Mutating a helical minibinder against a Nonomuraea sigma factor

The target is a sigma factor, or possibly one domain of it, from an unclassified Nonomuraea: MPDATQVFADHRELLFSIVYNMLGSVADTEDVLQETWLSWSSASRERVDHPRAYLVRIAVNQALAQQSALRRRRETYVRTVTSFASPVEPA

The starting design is a minibinder of 79 residues: ERELSDSELMAMLRRMIRAIREASEGDVPEVIREWIRTINAYDLSDENDDIFFIVLDAAIEINRRRRRRRRRRRRRRRR

Modelled complex:
Amino acid sequence: MPDATQVFADHRELLFSIVYNMLGSVADTEDVLQETWLSWSSASRERVDHPRAYLVRIAVNQALAQQSALRRRRETYVRTVTSFASPVEPA
Amino acid sequence: ERELSDSELMAMLRRMIRAIREASEGDVPEVIREWIRTINAYDLSDENDDIFFIVLDAAIEINRRRRRRRRRRRRRRRR
Repeated sequence: MPDATQVFADHRELLFSIVYNMLGSVADTEDVLQETWLSWSSASRERVDHPRAYLVRIAVNQALAQQSALRRRRETYVRTVTSFASPVEPA
Repeated sequence: ERELSDSELMAMLRRMIRAIREASEGDVPEVIREWIRTINAYDLSDENDDIFFIVLDAAIEINRRRRRRRRRRRRRRRR
């Protein structure tokens, strides 16, 4: 298992590029990367098959949360453009 | 079809994010389809395929937040 610090460092440029293009602010991007590191450092890394994709997932989710505190889209799968559409009826 | 280097992946992701952010709301589905076709022309590893769709989901959400400011999906609720 590669060292956790080295794995994060190897992918930092990718994470920065994605998050910066989402948020447009260096300061906001650095905040997201710090939160991503914290999540990564506390994760059960032995069970992560694809560390780069996992890190991207954390960073993207944090960037979306930072951009909007009220609402965020957390659809399980974006690959299905037309997922099951639920009626918006009150319970 | 060829494999992507890390720098090529970053460039593709950057261009995809920009294209979806800049798309008018009516064009978003077509832009998504064009990017999926572009990605399918490459022989992506499973991991890079996952990364592509994770980032695509985020770009769509950013665009949807812009659309929400103009039009609310919930406006069709009971009056």

The site is largely helical. Target residues L14, I18, M22, A53, V56, V60 and L64 offer nonpolar surface, accompanied by polar residues including E13, S17, N21, H50, R52, R57, Q67 and R71. The binder meets them with its first and third helices. All structures and binding effects described here are predicted by computation, and none has been measured. Each round mutates the running best, initially the starting design, and is compared with it.

Round 1 makes E47→I, and predicted affinity falls. The binder's E47, in the third helix, lies against target H50, R52 and A53 and hydrogen bonds to the backbone of the latter two. An isoleucine side chain cannot accept hydrogen bonds, which may explain the loss, although the variant has no reliable pose to inspect.

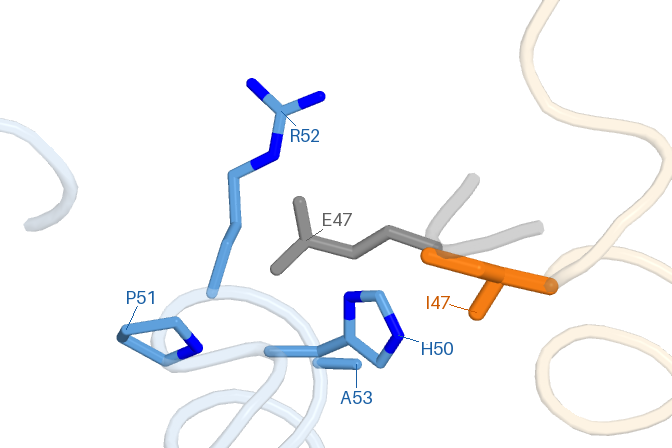
E47→I laid onto the earlier pose near target H50, P51, R52 and A53, with the old side chain gray, the new one orange and target residues blue. Throughout, dashed lines are the polar contacts of just the one model drawn; only those that persist from model to model count as bonds in the text.

Round 2 makes M10→W, which is predicted to impair binding. The binder's M10, in the first helix, rests on target E13 and L14. The model cannot place the variant with confidence; perhaps a broad, rigid indole fits poorly where a flexible methionine sat.

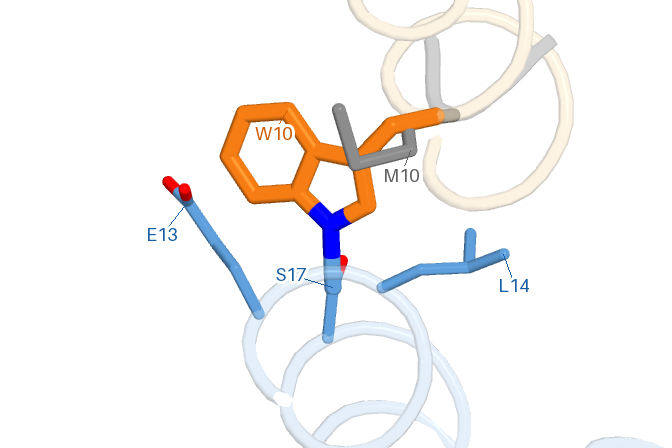
M10→W beside target E13, L14 and S17.

Round 3 combines L13→F, D57→H, E61→Y and R68→F, for a predicted loss. Binder L13 originally touches target I18 and binder E61 touches target L64, while the other two positions have no stable contact. All four replacements bring rings that could crowd the interface, but the pose is uncertain and none can be singled out.

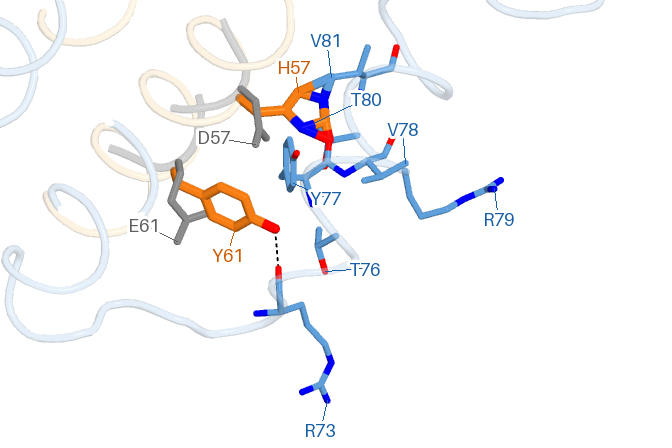
E61→Y and D57→H, with target R73 and T76 through V81.

Round 4 makes F53→L, and the mutation is predicted to be neutral. Neither side chain at this third-helix position holds a contact with the target, consistent with the tolerance. Elsewhere, binder R72 comes close to the similarly charged target R71. The mutation is not kept.

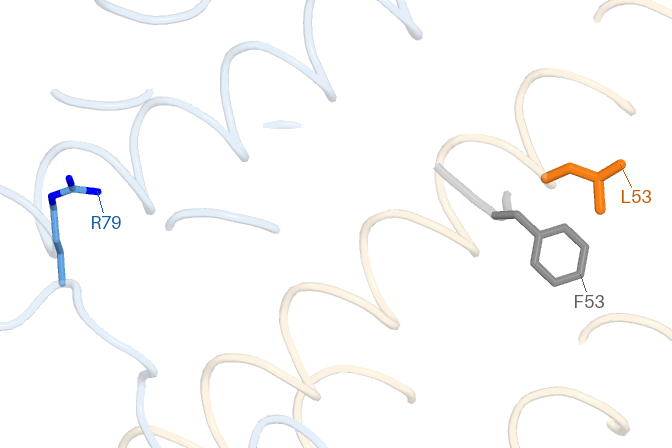
F53→L, shown with target R79.

Round 5 combines L13→F, R21→Q, I62→V and R73→V, and the variant is predicted to bind more weakly. In the starting design, binder R21 hydrogen bonds to the backbone of target N21, binder I62 meets target M22, and binder R73 has no lasting partner. Shortening the first two could weaken those contacts, but L13→F may also disturb packing on target I18, and no dependable pose distinguishes these possibilities.

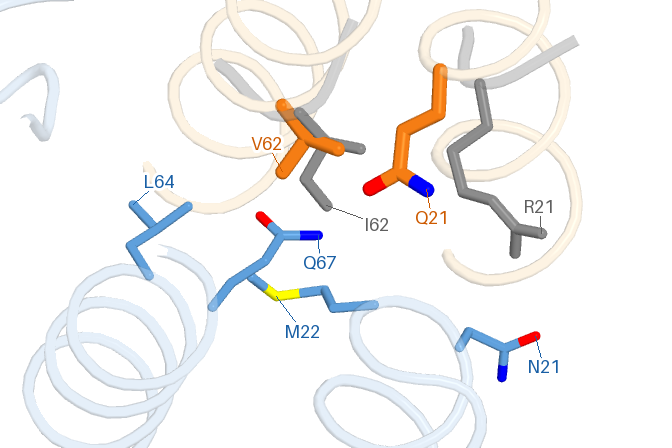
I62→V and R21→Q laid onto the earlier pose, with target N21, M22, L64 and Q67.

Round 6 makes V55→M, and predicted affinity falls sharply. The binder's V55, in the third helix, sits against target I18. Methionine is also nonpolar, so the likelier problem is shape: a longer side chain may not fit where compact valine does. This remains an inference, as the variant's placement is unresolved.

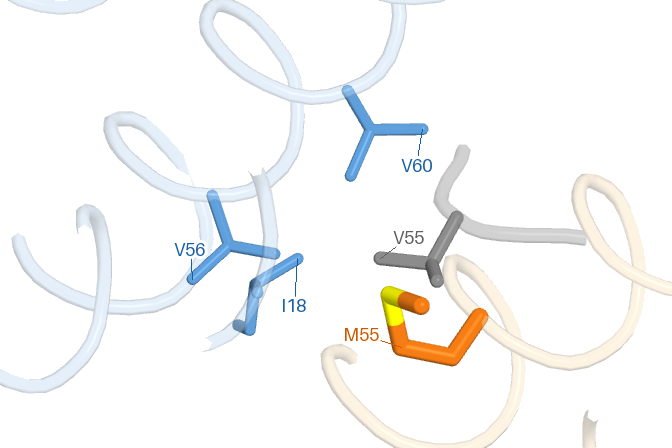
V55→M among target I18, V56 and V60.

Round 7 combines E47→W, I51→Y, I54→W and R64→S, giving a large predicted loss. Binder I51 normally lies on target R52, A53 and V56, and binder I54 on target R57 and V60; binder R64 makes no regular contact. Three aromatics probably overfill this face while sacrificing the hydrogen bonding of binder E47. No trustworthy pose emerges, and their individual effects are unknown.

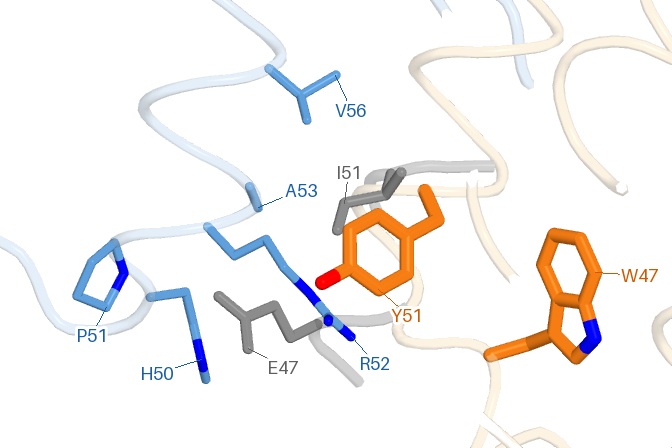
E47→W and I51→Y laid onto the earlier pose, with target H50, P51, R52, A53 and V56.

Round 8 combines E3→P, I62→L, R64→K and R65→A, leaving predicted affinity essentially unchanged. Binder positions 3 and 64 stay out of steady contact. The new leucine retains target M22 and also reaches target L64, whereas the alanine gives up the arginine's packing on L64 and its hydrogen bonds to the L64 backbone and target Q67. Binder N48 also loses its hydrogen bond to target R52, and binder A58 its contact with target V60. Either gains offset losses or these contacts matter little. The starting design remains the running best.

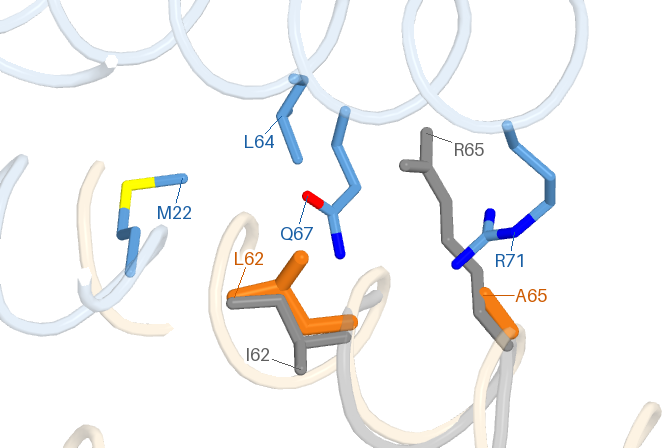
I62→L and R65→A, with the old binder laid onto the new pose near target M22, L64, Q67 and R71.

Round 9 combines L13→F, I51→Q, I54→Y and D57→W, and is predicted to be strongly deleterious. The binder's I51, which covered target A53 and V56, becomes polar, and its I54, against target V60, becomes bulkier. Either could spoil the fit, as could the other two rings; the complex is too uncertain to say.

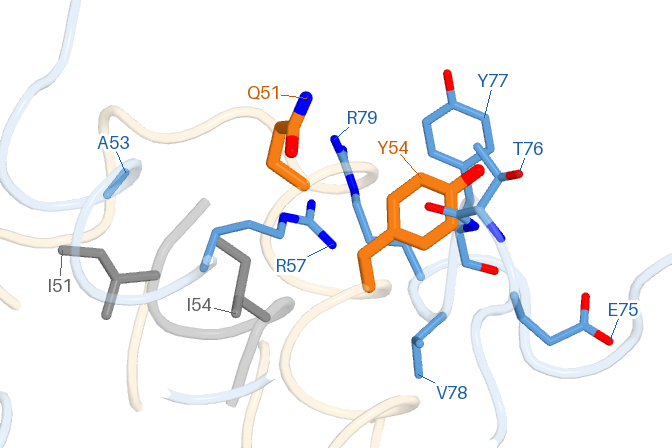
I51→Q and I54→Y laid onto the earlier pose, with target A53, R57 and E75 through R79.

Round 10 makes A58→F, which is predicted to be deleterious. The binder's A58, in the third helix, touches target M22 and V60 with only a methyl group for a side chain. Such close approach suggests little room for a phenyl ring, though the variant yields no credible pose to confirm a clash.

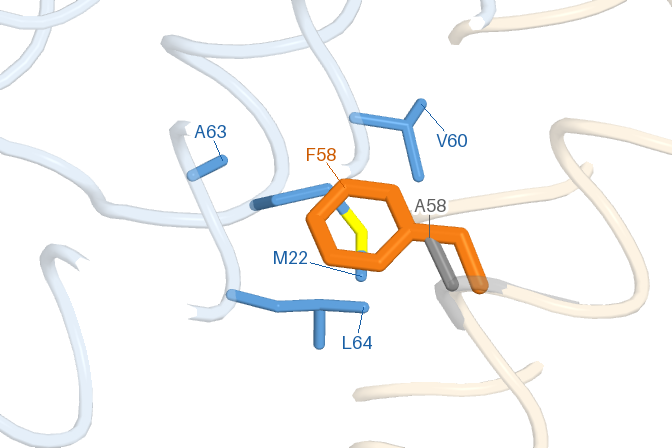
A58→F beside target M22, V60, A63 and L64.

Round 11 combines I17→S, I51→F and D57→A, and predicted affinity drops steeply. Binder I17 lies against target I18 and N21, and serine would remove much of that nonpolar surface. Phenylalanine may meanwhile crowd target A53 and V56. The binding arrangement is again undetermined. Every variant altering binder I51 has shown a large predicted loss, but always alongside other mutations.

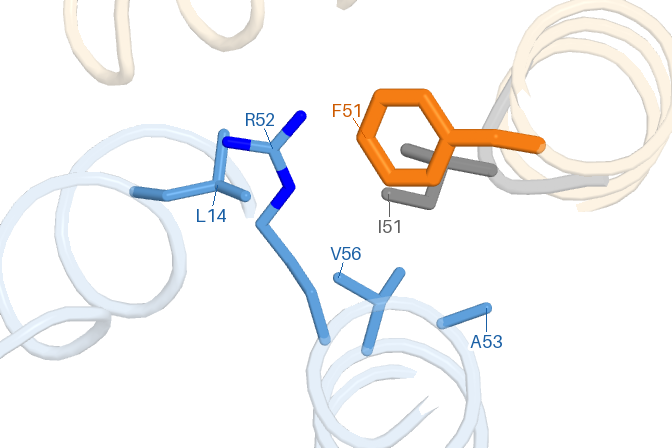
I51→F laid onto the earlier pose, with target L14, R52, A53 and V56.

Round 12 makes R74→D, with no appreciable change in predicted binding. This position in the binder's arginine-rich end has no persistent target contact before or after, which probably explains why reversing its charge is tolerated. The mutation is not carried forward.

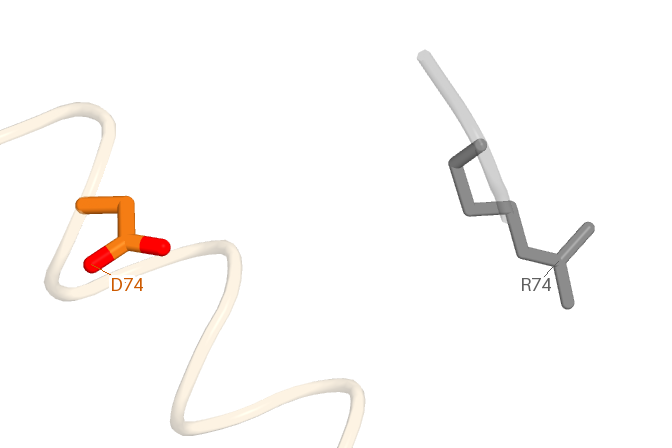
R74→D, with the old binder laid onto the new pose and no target residue near enough to draw.

Round 13 makes R21→K, giving a large predicted gain. Like arginine, the lysine in the binder's first helix hydrogen bonds to the backbone of target N21, and binder L9 now reaches target L14. The smaller charged group may let the helix settle more favorably, but these modest contact changes do not fully explain the size of the effect. This variant becomes the running best.

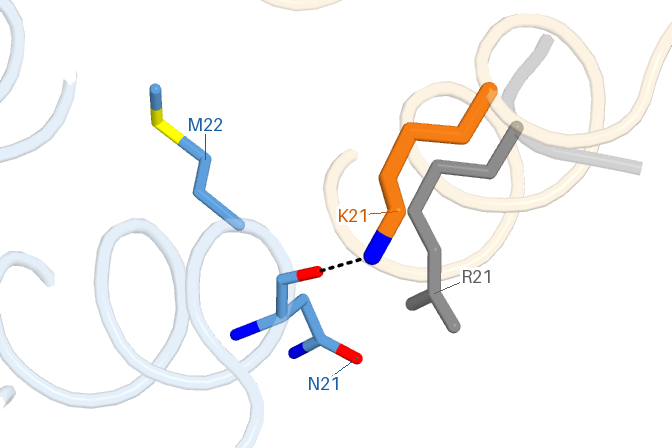
R21→K next to target N21 and M22.

Round 14 combines D6→G, E61→Y and I62→L, and is predicted to impair binding. Binder D6, which formed a salt bridge with target R52 at the start, only grazes it in the running best; glycine loses that contact and may destabilize the first helix. Binder position 61 still meets target L64, and position 62 both M22 and L64, but binder R65 loses its hydrogen bonds to the L64 backbone and Q67. Round 8 lost those bonds without a net penalty, so they may not be the cause. None of these mutations is kept.

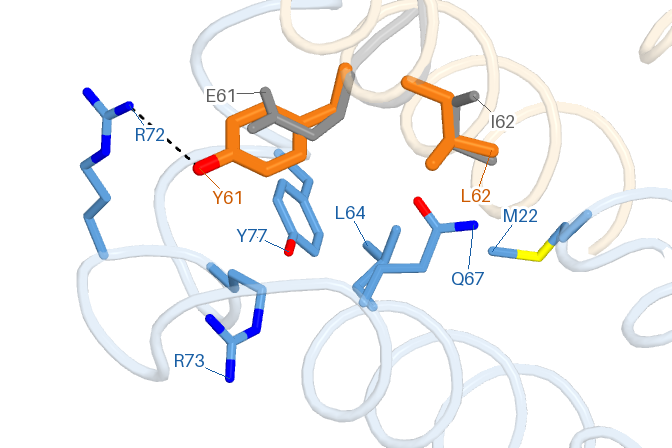
I62→L and E61→Y, with the old binder laid onto the new pose near target M22, L64, Q67, R72, R73 and Y77.

Round 15 combines R14→A, R18→Q and I62→L, and predicted affinity rises. Binder R18 only brushed target N21, whereas glutamine hydrogen bonds to both its backbone and side chain, as suits an amide that can donate and accept. At binder position 14, packing on N21 dwindles to light contact with target S17 and N21. The leucine keeps target M22 and L64. The new hydrogen bonds are a plausible source of the gain, although no variant isolates them. All three mutations enter the running best.

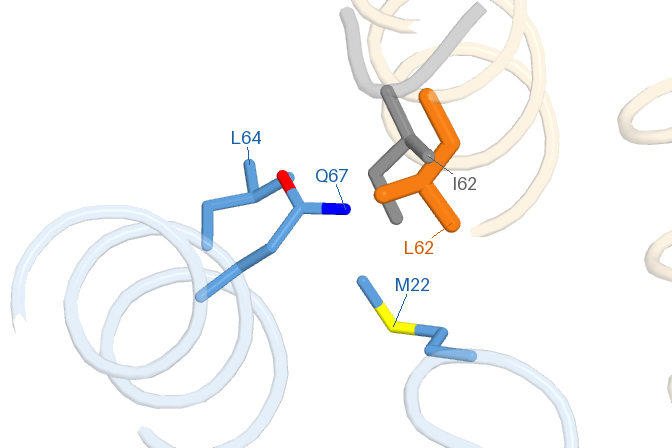
I62→L with target M22, L64 and Q67.

Round 16 combines L4→I, M10→T, V31→A and R69→E, and the variant is predicted to bind more tightly. Binder positions 4 and 31 have no consistent target contact in either form. Methionine at position 10 spanned target E13, L14 and S17, while threonine keeps only L14. Binder R69 pressed against target R71, placing two positive charges together, and the glutamate makes only marginal contact. Relief of that repulsion may contribute, but the four effects cannot be separated. All are retained.

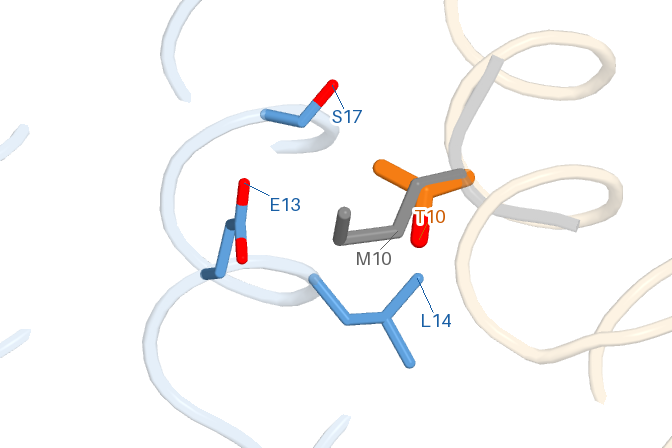
M10→T, with the old binder laid onto the new pose near target E13, L14 and S17.

The best design overall carries L4→I, M10→T, R14→A, R18→Q, R21→K, V31→A, I62→L and R69→E. It has a confidently modelled interface and is predicted to bind much more tightly than the starting design: EREISDSELTAMLARMIQAIKEASEGDVPEAIREWIRTINAYDLSDENDDIFFIVLDAAIELNRRRRRERRRRRRRRRR

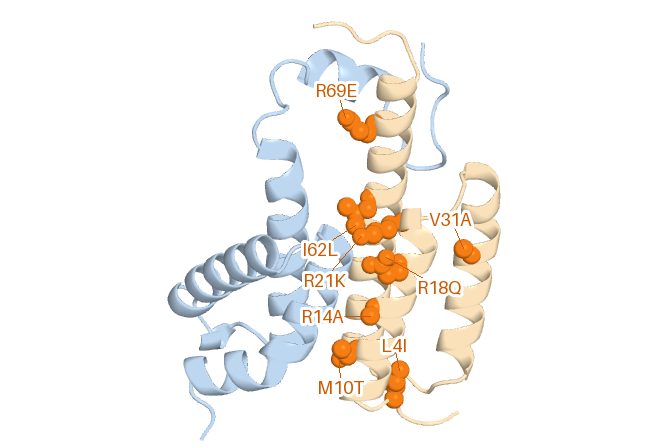
The final complex, with the target pale blue, the binder pale orange and side chains that differ from the start as orange spheres.

For this target, the predictions favor a closely fitted aliphatic face. Binder L13, I17 and V55 cover target I18; binder I51 and I54 cover target A53, V56 and V60; and binder A58 and L62 meet target M22. Single mutations support compact valine at binder position 55, alanine at 58 and avoiding tryptophan at 10. Every variant introducing an aromatic at the interface has a predicted loss, though most also carry other mutations.

Around that face, the predictions favor well-placed hydrogen bonding. The clearest preferences are lysine at binder position 21, which in the final design bonds to the backbone of target N21 and M22, and glutamate at 47, against the backbone of target R52 and A53. Evidence is less direct for binder Q18 at target N21, binder D6 and N48 at target R52, and binder R65 at target Q67. Positive charge beside target R71 may also be worth avoiding, although the final design still places its own R72 there.